Student: The target is an HTH arsR-type domain-containing protein from bacteria, and the binder is a three-helix minibinder of 69 residues.
Target sequence: MEVKVSSSPFGGRTRTRALLALRLLGESYPRELARLLEAPLSGVQKALASLERDGLVAARSLGRTRVFRIEPRYFAFDALQRFLERLAEPEADLRARVAALRRRPRRTGKPL
Starting binder, our first template: QEEEEEEEEIKQLKALIKFLMEIVEESKDKEVIKIIIEFLESVEKKAKGELKKIAEEAIEEIEKILKKA

A model of the two together, with the target as the first chain:
Amino acid sequence: MEVKVSSSPFGGRTRTRALLALRLLGESYPRELARLLEAPLSGVQKALASLERDGLVAARSLGRTRVFRIEPRYFAFDALQRFLERLAEPEADLRARVAALRRRPRRTGKPL
Amino acid sequence: QEEEEEEEEIKQLKALIKFLMEIVEESKDKEVIKIIIEFLESVEKKAKGELKKIAEEAIEEIEKILKKA
Repeated sequence: MEVKVSSSPFGGRTRTRALLALRLLGESYPRELARLLEAPLSGVQKALASLERDGLVAARSLGRTRVFRIEPRYFAFDALQRFLERLAEPEADLRARVAALRRRPRRTGKPL
Repeated sequence: QEEEEEEEEIKQLKALIKFLMEIVEESKDKEVIKIIIEFLESVEKKAKGELKKIAEEAIEEIEKILKKA
């Protein structure tokens, strides 16, 4: 059952869902995450900035795009990875959307 | 240098625990809370010193919430 919390006063749901999406995808960029999570781009960017400030995600530049991943230098990285994987298990819609994206050619594919 | 790295790890763990507490309070799902406890136990097992103490205190607090859920 979907809970209508996309605009939660905590903001943590977007941060939580972004982390889950990154765990499932490996890497992603803000616009892709916004589409995947059905969230405003600005909200996703704020969530990613917050996660980066807290040391949970890392970014690198790829052309004009910042690409994010879970911070590999996090002191408990392996535990964090397992935790996010388990937390993502019941998120059927998110998992299905990620699976659909992973079937696409890597970014060398042309969007329609 | 080693003290600065430990201080940064402490800040990161405290930020993570604050994040986890938000999930615990919002979810009310016992299975999610158990997964969070297991995660913090894994962190505690790896941690030493202040990091370990912080993880232990968080586990205790969340276990109290689980028992009431």

Tutor: Everything here is computed, not measured: a model predicts each complex, and a mutation's effect is read by comparing the predicted interfaces.

Student: The first round changes two residues on the binder's helix 1: leucine 13 to arginine and leucine 16 to isoleucine. Would the pair hurt the binder's grip on the target?

Tutor: Yes, it is predicted to weaken binding greatly, so the template stays. Leu13 rests against the target's Phe75. Arg13 leaves that ring for Phe77, while its backbone hydrogen-bonds to Tyr74. Ile16 keeps Leu16's contacts with Leu56 and Tyr74 and adds Leu80. Putting a charge where an oily side chain met Phe75 is a likely cause, but the two mutations weren't separated.

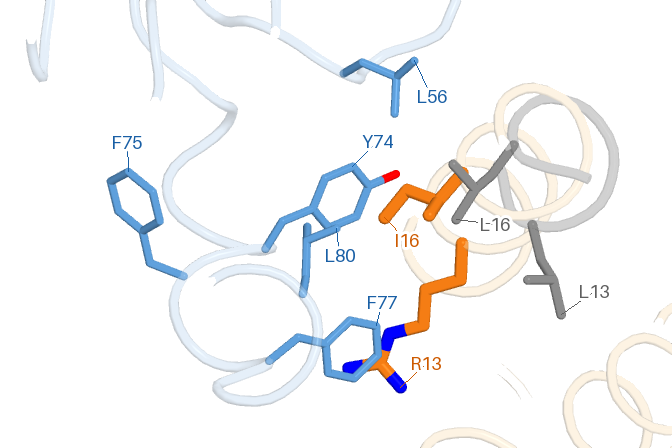
Leucine 13 to arginine and leucine 16 to isoleucine, old side chains gray and new ones orange, near the target's Leu56, Tyr74, Phe75, Phe77 and Leu80 in blue. In every panel, a dashed line is a polar contact in that particular model; the discussion ignores those that don't recur across predictions.

Student: Next, leucine 20 to glutamate on helix 1, with phenylalanine 39 to leucine on helix 2. Does this impair binding?

Tutor: Yes, the model expects weaker binding, and the template is kept. Leu20 lies against the target's Phe83, and Glu20 still does, but now with a charge facing an aromatic ring. Phe39 touches Ala79, Leu80 and Phe83; Leu39 gives up Leu80. The misplaced charge may be to blame, though this round can't clear Leu39.

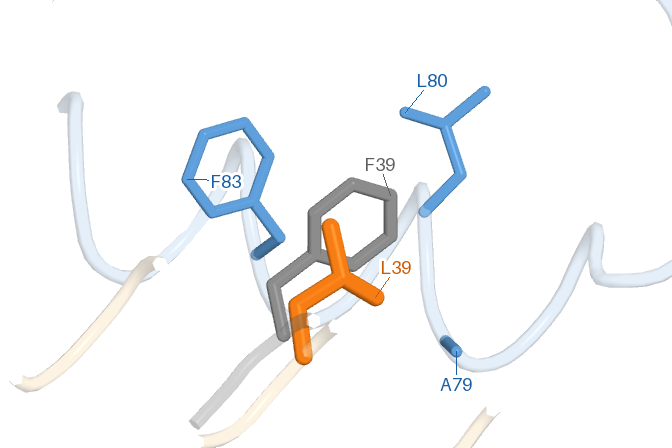
Phenylalanine 39 to leucine, beside the target's Ala79, Leu80 and Phe83.

Student: Valine 43 to alanine, also on helix 2. What's the effect on binding?

Tutor: Neutral, by prediction, so the template doesn't change. Val43 sits against the target's Phe75, whereas the smaller Ala43 only grazes Phe75 and Ala76. Elsewhere, the binder's Glu22 and Glu26 form salt bridges with the target's Arg13, which might offset the lost contact.

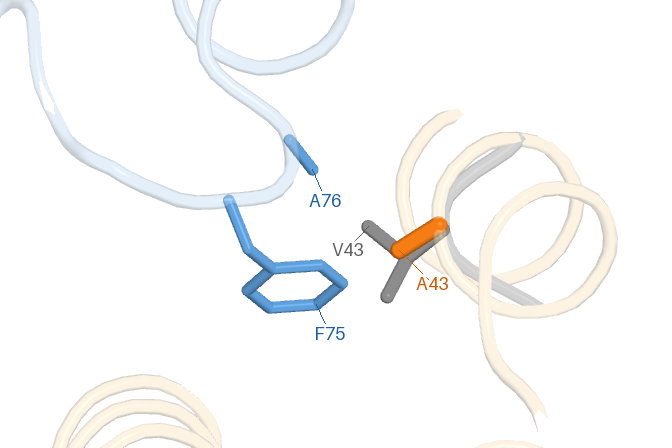
Valine 43 to alanine, near the target's Phe75 and Ala76.

Student: Serine 42 to tryptophan, one position earlier on helix 2. What verdict would you give it?

Tutor: Unfavourable; predicted binding goes down, and the template stands. Ser42 makes only slight contact with the target's Ala79 and Arg82. Trp42 lies firmly against Ala76 and Ala79, yet the side chain of the binder's Lys46 loses its hydrogen bond to the backbone of Phe75. Perhaps so large a side chain is hard to accommodate here; added contact alone doesn't help.

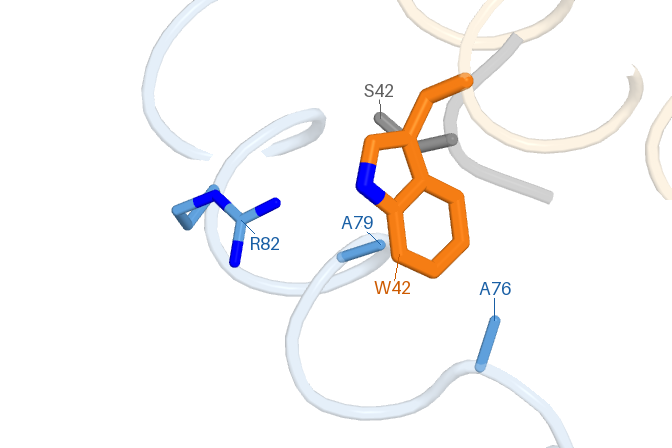
Serine 42 to tryptophan, near the target's Ala76, Ala79 and Arg82.

Student: I'm tempted to drop the next pair: glutamate 9 to asparagine at the start of the helix 1 contacts, and isoleucine 54 to valine on helix 3. Would that mean missing a better binder?

Tutor: Yes, keep it; it is predicted to bind better, and it becomes the new template. Both Glu9 and Asn9 rest against the target's Phe75, and residue 54 has no steady target contact in either form. The Lys46 hydrogen bond disappears here too, so the contacts don't explain the gain, and neither mutation can claim it alone.

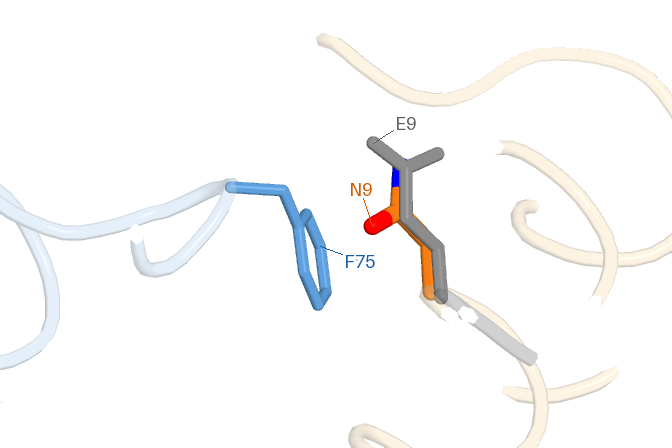
Glutamate 9 to asparagine, beside the target's Phe75.

Student: From that template, asparagine 9 to tyrosine, plus alanine 47 to serine in a binder loop. Would this variant hurt the grip?

Tutor: Yes, binding is predicted to weaken, so Asn9 and Ala47 remain. Tyr9 still meets the target's Phe75, and Ser47 merely brushes that residue, which Ala47 didn't steadily touch. Nothing in these contacts accounts for the decline.

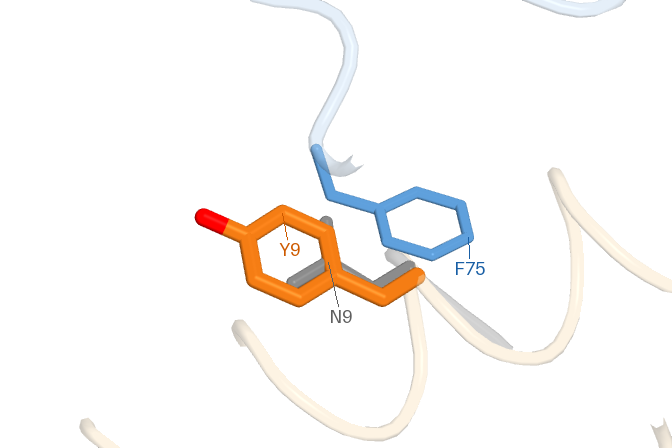
Asparagine 9 to tyrosine, beside the target's Phe75.

Student: Glutamate 22 to glutamine, on helix 1. Does removing that charge impair binding?

Tutor: No; predicted binding is left about the same, and the template keeps Glu22. In this template Glu22 has only a light contact with the target's Arg15, and Gln22 has none that lasts. So weak a contact probably contributes little.

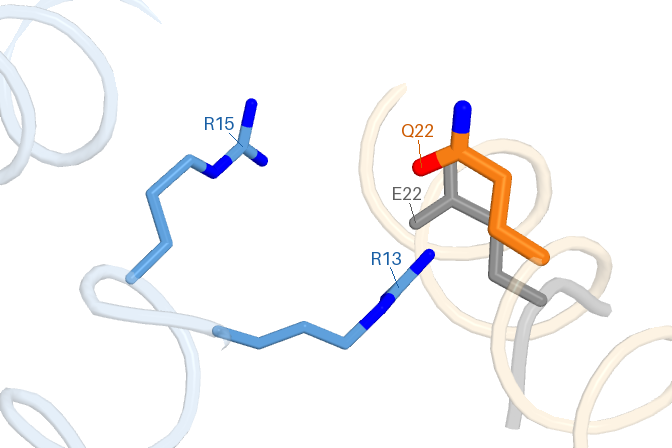
Glutamate 22 to glutamine, near the target's Arg13 and Arg15.

Student: Phenylalanine 39 again, this time to serine and by itself. The effect?

Tutor: Negative, and by a large predicted margin; the template holds. Phe39 covers the target's Ala79, Leu80 and Phe83, while Ser39 just grazes Ala79 and Phe83. A small, polar side chain probably can't replace the oily contact this patch offers. As the only mutation, it carries the whole effect.

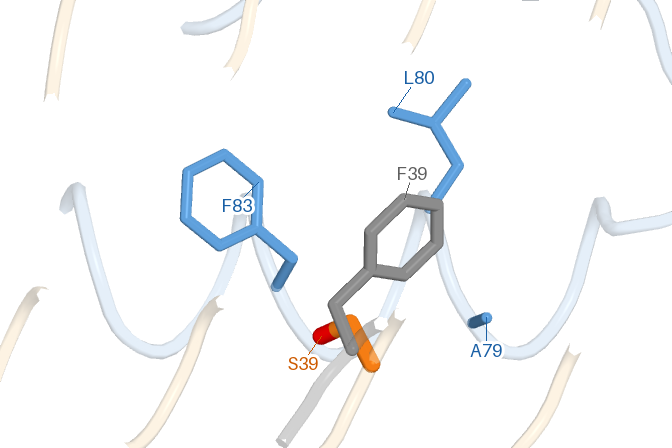
Phenylalanine 39 to serine, beside the target's Ala79, Leu80 and Phe83.

Student: Now three together: alanine 15 to valine and glutamate 26 to isoleucine on helix 1, and valine 32 to alanine on helix 2. Your verdict?

Tutor: Unfavourable; binding is predicted to fall sharply, and the template is unchanged. Glu26 forms a salt bridge with the target's Arg13, but Ile26 only skims Pro9. Val15 still rests on Asp54, as Ala15 did, and residue 32 keeps a faint contact with Leu87. Losing the charge pairing is the likeliest reason, though the three weren't tested apart.

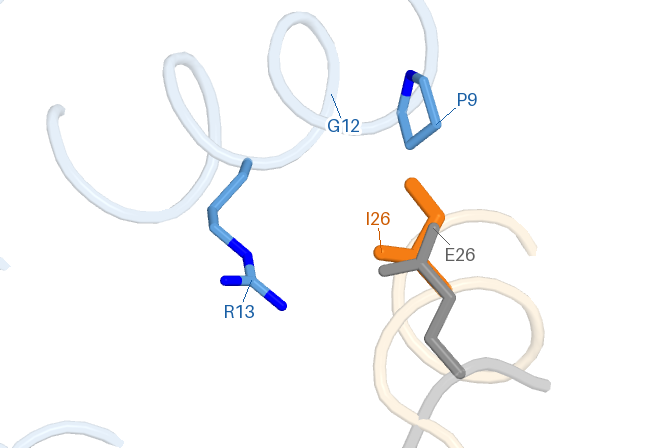
Glutamate 26 to isoleucine, near the target's Pro9, Gly12 and Arg13.

Student: Should I drop glutamine 12 to methionine, on helix 1, or would I miss a better binder?

Tutor: Drop it; predicted binding declines steeply, and Gln12 stays in the template. Gln12 lightly touches the target's Asp54, Gly55, Tyr74 and Phe75. Met12 settles on Tyr74 alone. This single mutation suggests that a polar side chain suits this mixed loop surface better than an oily one.

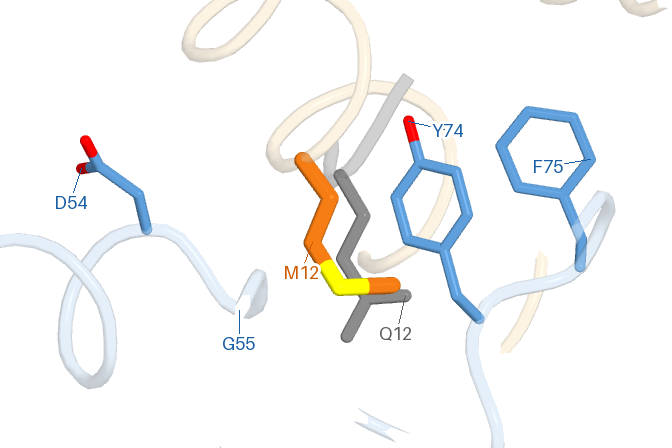
Glutamine 12 to methionine, near the target's Asp54, Gly55, Tyr74 and Phe75.

Student: Phenylalanine 19 to threonine on helix 1, with leucine 51 to tryptophan on helix 3. Would this hurt the grip?

Tutor: Yes, the prediction is much weaker binding, so the template remains. Phe19 lies against the target's Arg15, Thr16 and Leu19; Thr19 keeps only Arg15, through a hydrogen bond. Trp51 meets Phe75, just as Leu51 does. Threonine's smaller, more polar side chain may be the problem, but Trp51 could share the blame.

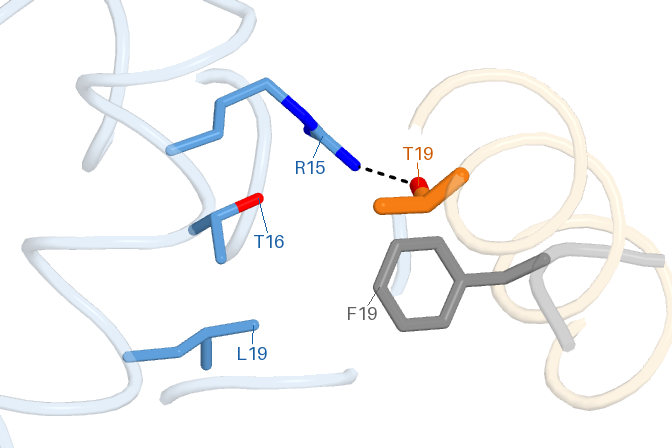
Phenylalanine 19 to threonine, near the target's Arg15, Thr16 and Leu19.

Student: Leucine 13 to isoleucine, together with phenylalanine 39 to glutamine. Does that impair binding?

Tutor: Yes, severely, according to the prediction, and the template stays put. Leu13 rests on the target's Phe75, but Ile13 only grazes Tyr74. Gln39 keeps Ala79 and Phe83 and loses Leu80. Gln12 gains a side-chain hydrogen bond to the backbone of Phe75, without rescuing the design. A polar side chain on the oily patch probably hurts, though Ile13 may contribute.

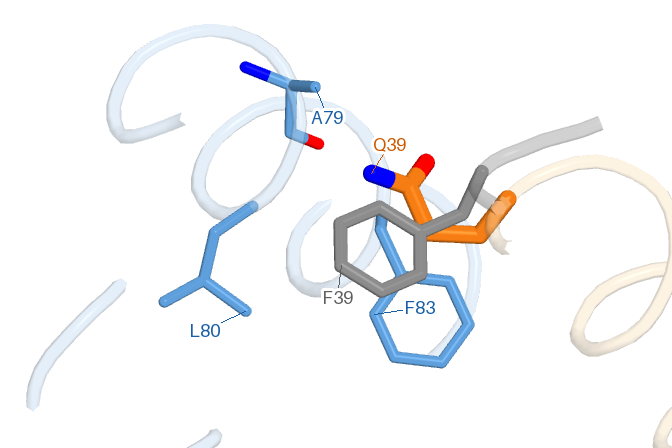
Phenylalanine 39 to glutamine, beside the target's Ala79, Leu80 and Phe83.

Student: Asparagine 9 to valine and phenylalanine 39 to tryptophan. In a word?

Tutor: Negative, again with a large predicted drop, so neither is carried forward. Val9 still touches the target's Phe75. Trp39 keeps Ala79, Leu80 and Phe83, and its side chain adds a hydrogen bond to the backbone of Ala79. On contacts alone this looks no poorer, so they don't explain the loss.

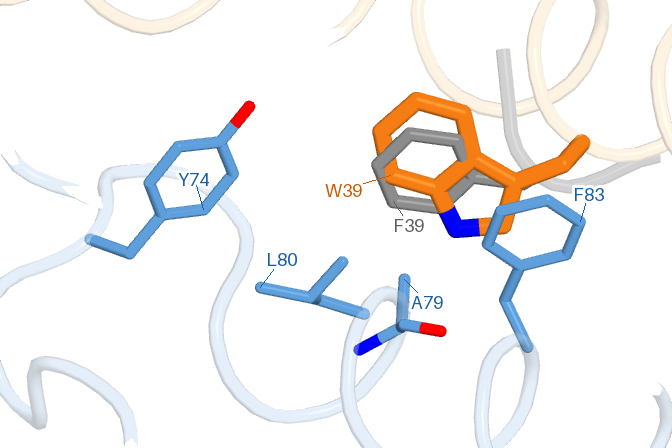
Phenylalanine 39 to tryptophan, near the target's Tyr74, Ala79, Leu80 and Phe83.

Student: Phenylalanine 19 to leucine, alone. What verdict?

Tutor: Favourable; predicted binding goes up, and Leu19 joins the template. Phe19 touches the target's Arg15, Thr16 and Leu19, while the binder's new Leu19 retains only Arg15. The contact list shrinks, so it doesn't explain the gain. Still, the mutation stands alone, so the predicted improvement is its own.

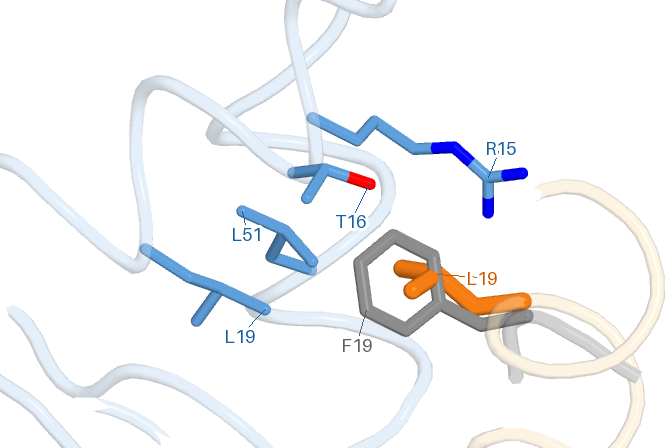
Phenylalanine 19 to leucine, near the target's Arg15, Thr16, Leu19 and Leu51.

Student: Lysine 18 to proline on helix 1 and glutamate 31 to arginine on helix 2. Would dropping them lose a better binder?

Tutor: No, drop them; binding is predicted to decline, and the template is kept. Neither position steadily touches the target before or after. Gln12 even gains contact with Phe75 and hydrogen bonds to Tyr74 and Phe75. Proline generally disrupts helices, so Pro18 may disturb the binder itself, but the pair wasn't split.

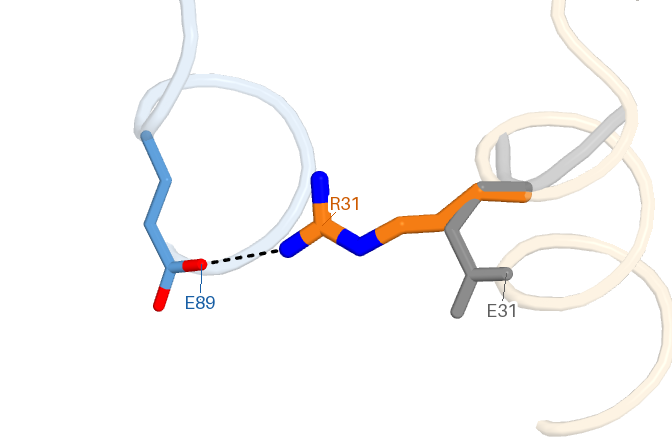
Glutamate 31 to arginine, with the old binder laid onto the new pose and the target's Glu89 drawn.

Student: Three more: isoleucine 10 to valine on helix 1, and phenylalanine 39 to leucine and lysine 46 to aspartate on helix 2. Would they hurt the grip?

Tutor: No, together they are predicted to improve it, and all three enter the template. Leu39 keeps the target's Ala79 and Phe83 but gives up Leu80, as it did beside Glu20. Residues 10 and 46 have no steady target contact in either form. Gln12 now rests against Phe75. The contacts don't settle which mutation helps.

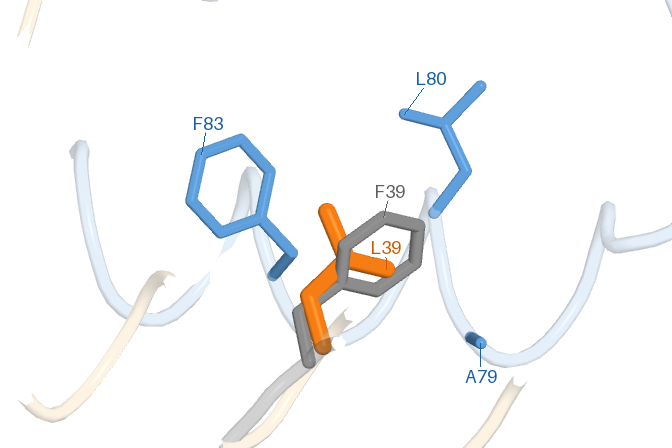
Phenylalanine 39 to leucine, beside the target's Ala79, Leu80 and Phe83.

Student: So where does the template end up?

Tutor: This is the best design overall, predicted to bind far better than the start, though whether it really binds is unknown.
Final binder: QEEEEEEENVKQLKALIKLLMEIVEESKDKEVIKIIIELLESVEKDAKGELKKVAEEAIEEIEKILKKA

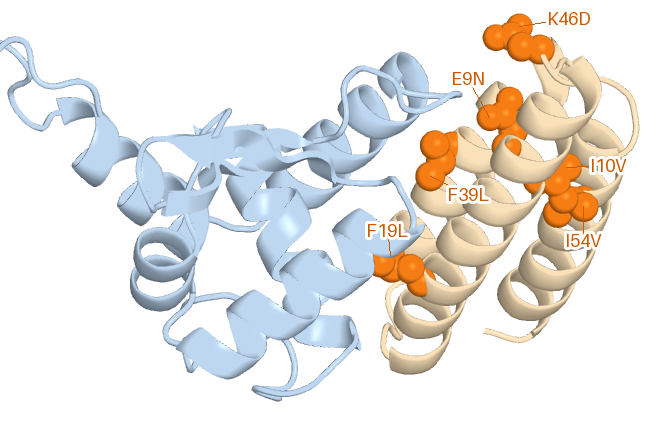
The whole final complex, target pale blue and binder pale orange, with side chains that differ from the start as orange spheres.

Student: What does this target want from a binder?

Tutor: The predictions favor oily side chains around two target rings. Leu13, Val43 and Leu51 meet Phe75, though alanine at 43 costs little. Leu20, Ile35, Ile36 and residue 39 meet Phe83. At 39, serine fails alone, and glutamine and tryptophan fail in company; leucine appears in one weaker set and one better one, so its own effect is open. At 19, leucine beats phenylalanine, and threonine fared badly alongside Trp51.

Polar side chains have their places too. Keep glutamine at 12. Asparagine at 9 is favored over the tyrosine and valine sets, though never tested alone. Glu26 pairs with Arg13, and Glu38 with Arg86, a pairing no round tested. Glu22 reaches Arg15 in the final model, but glutamine there was neutral earlier.

Avoid charge at 13 and 20, tryptophan at 42, and, more tentatively, proline at 18. And don't simply count contacts: some predicted gains came with fewer, and some losses with more.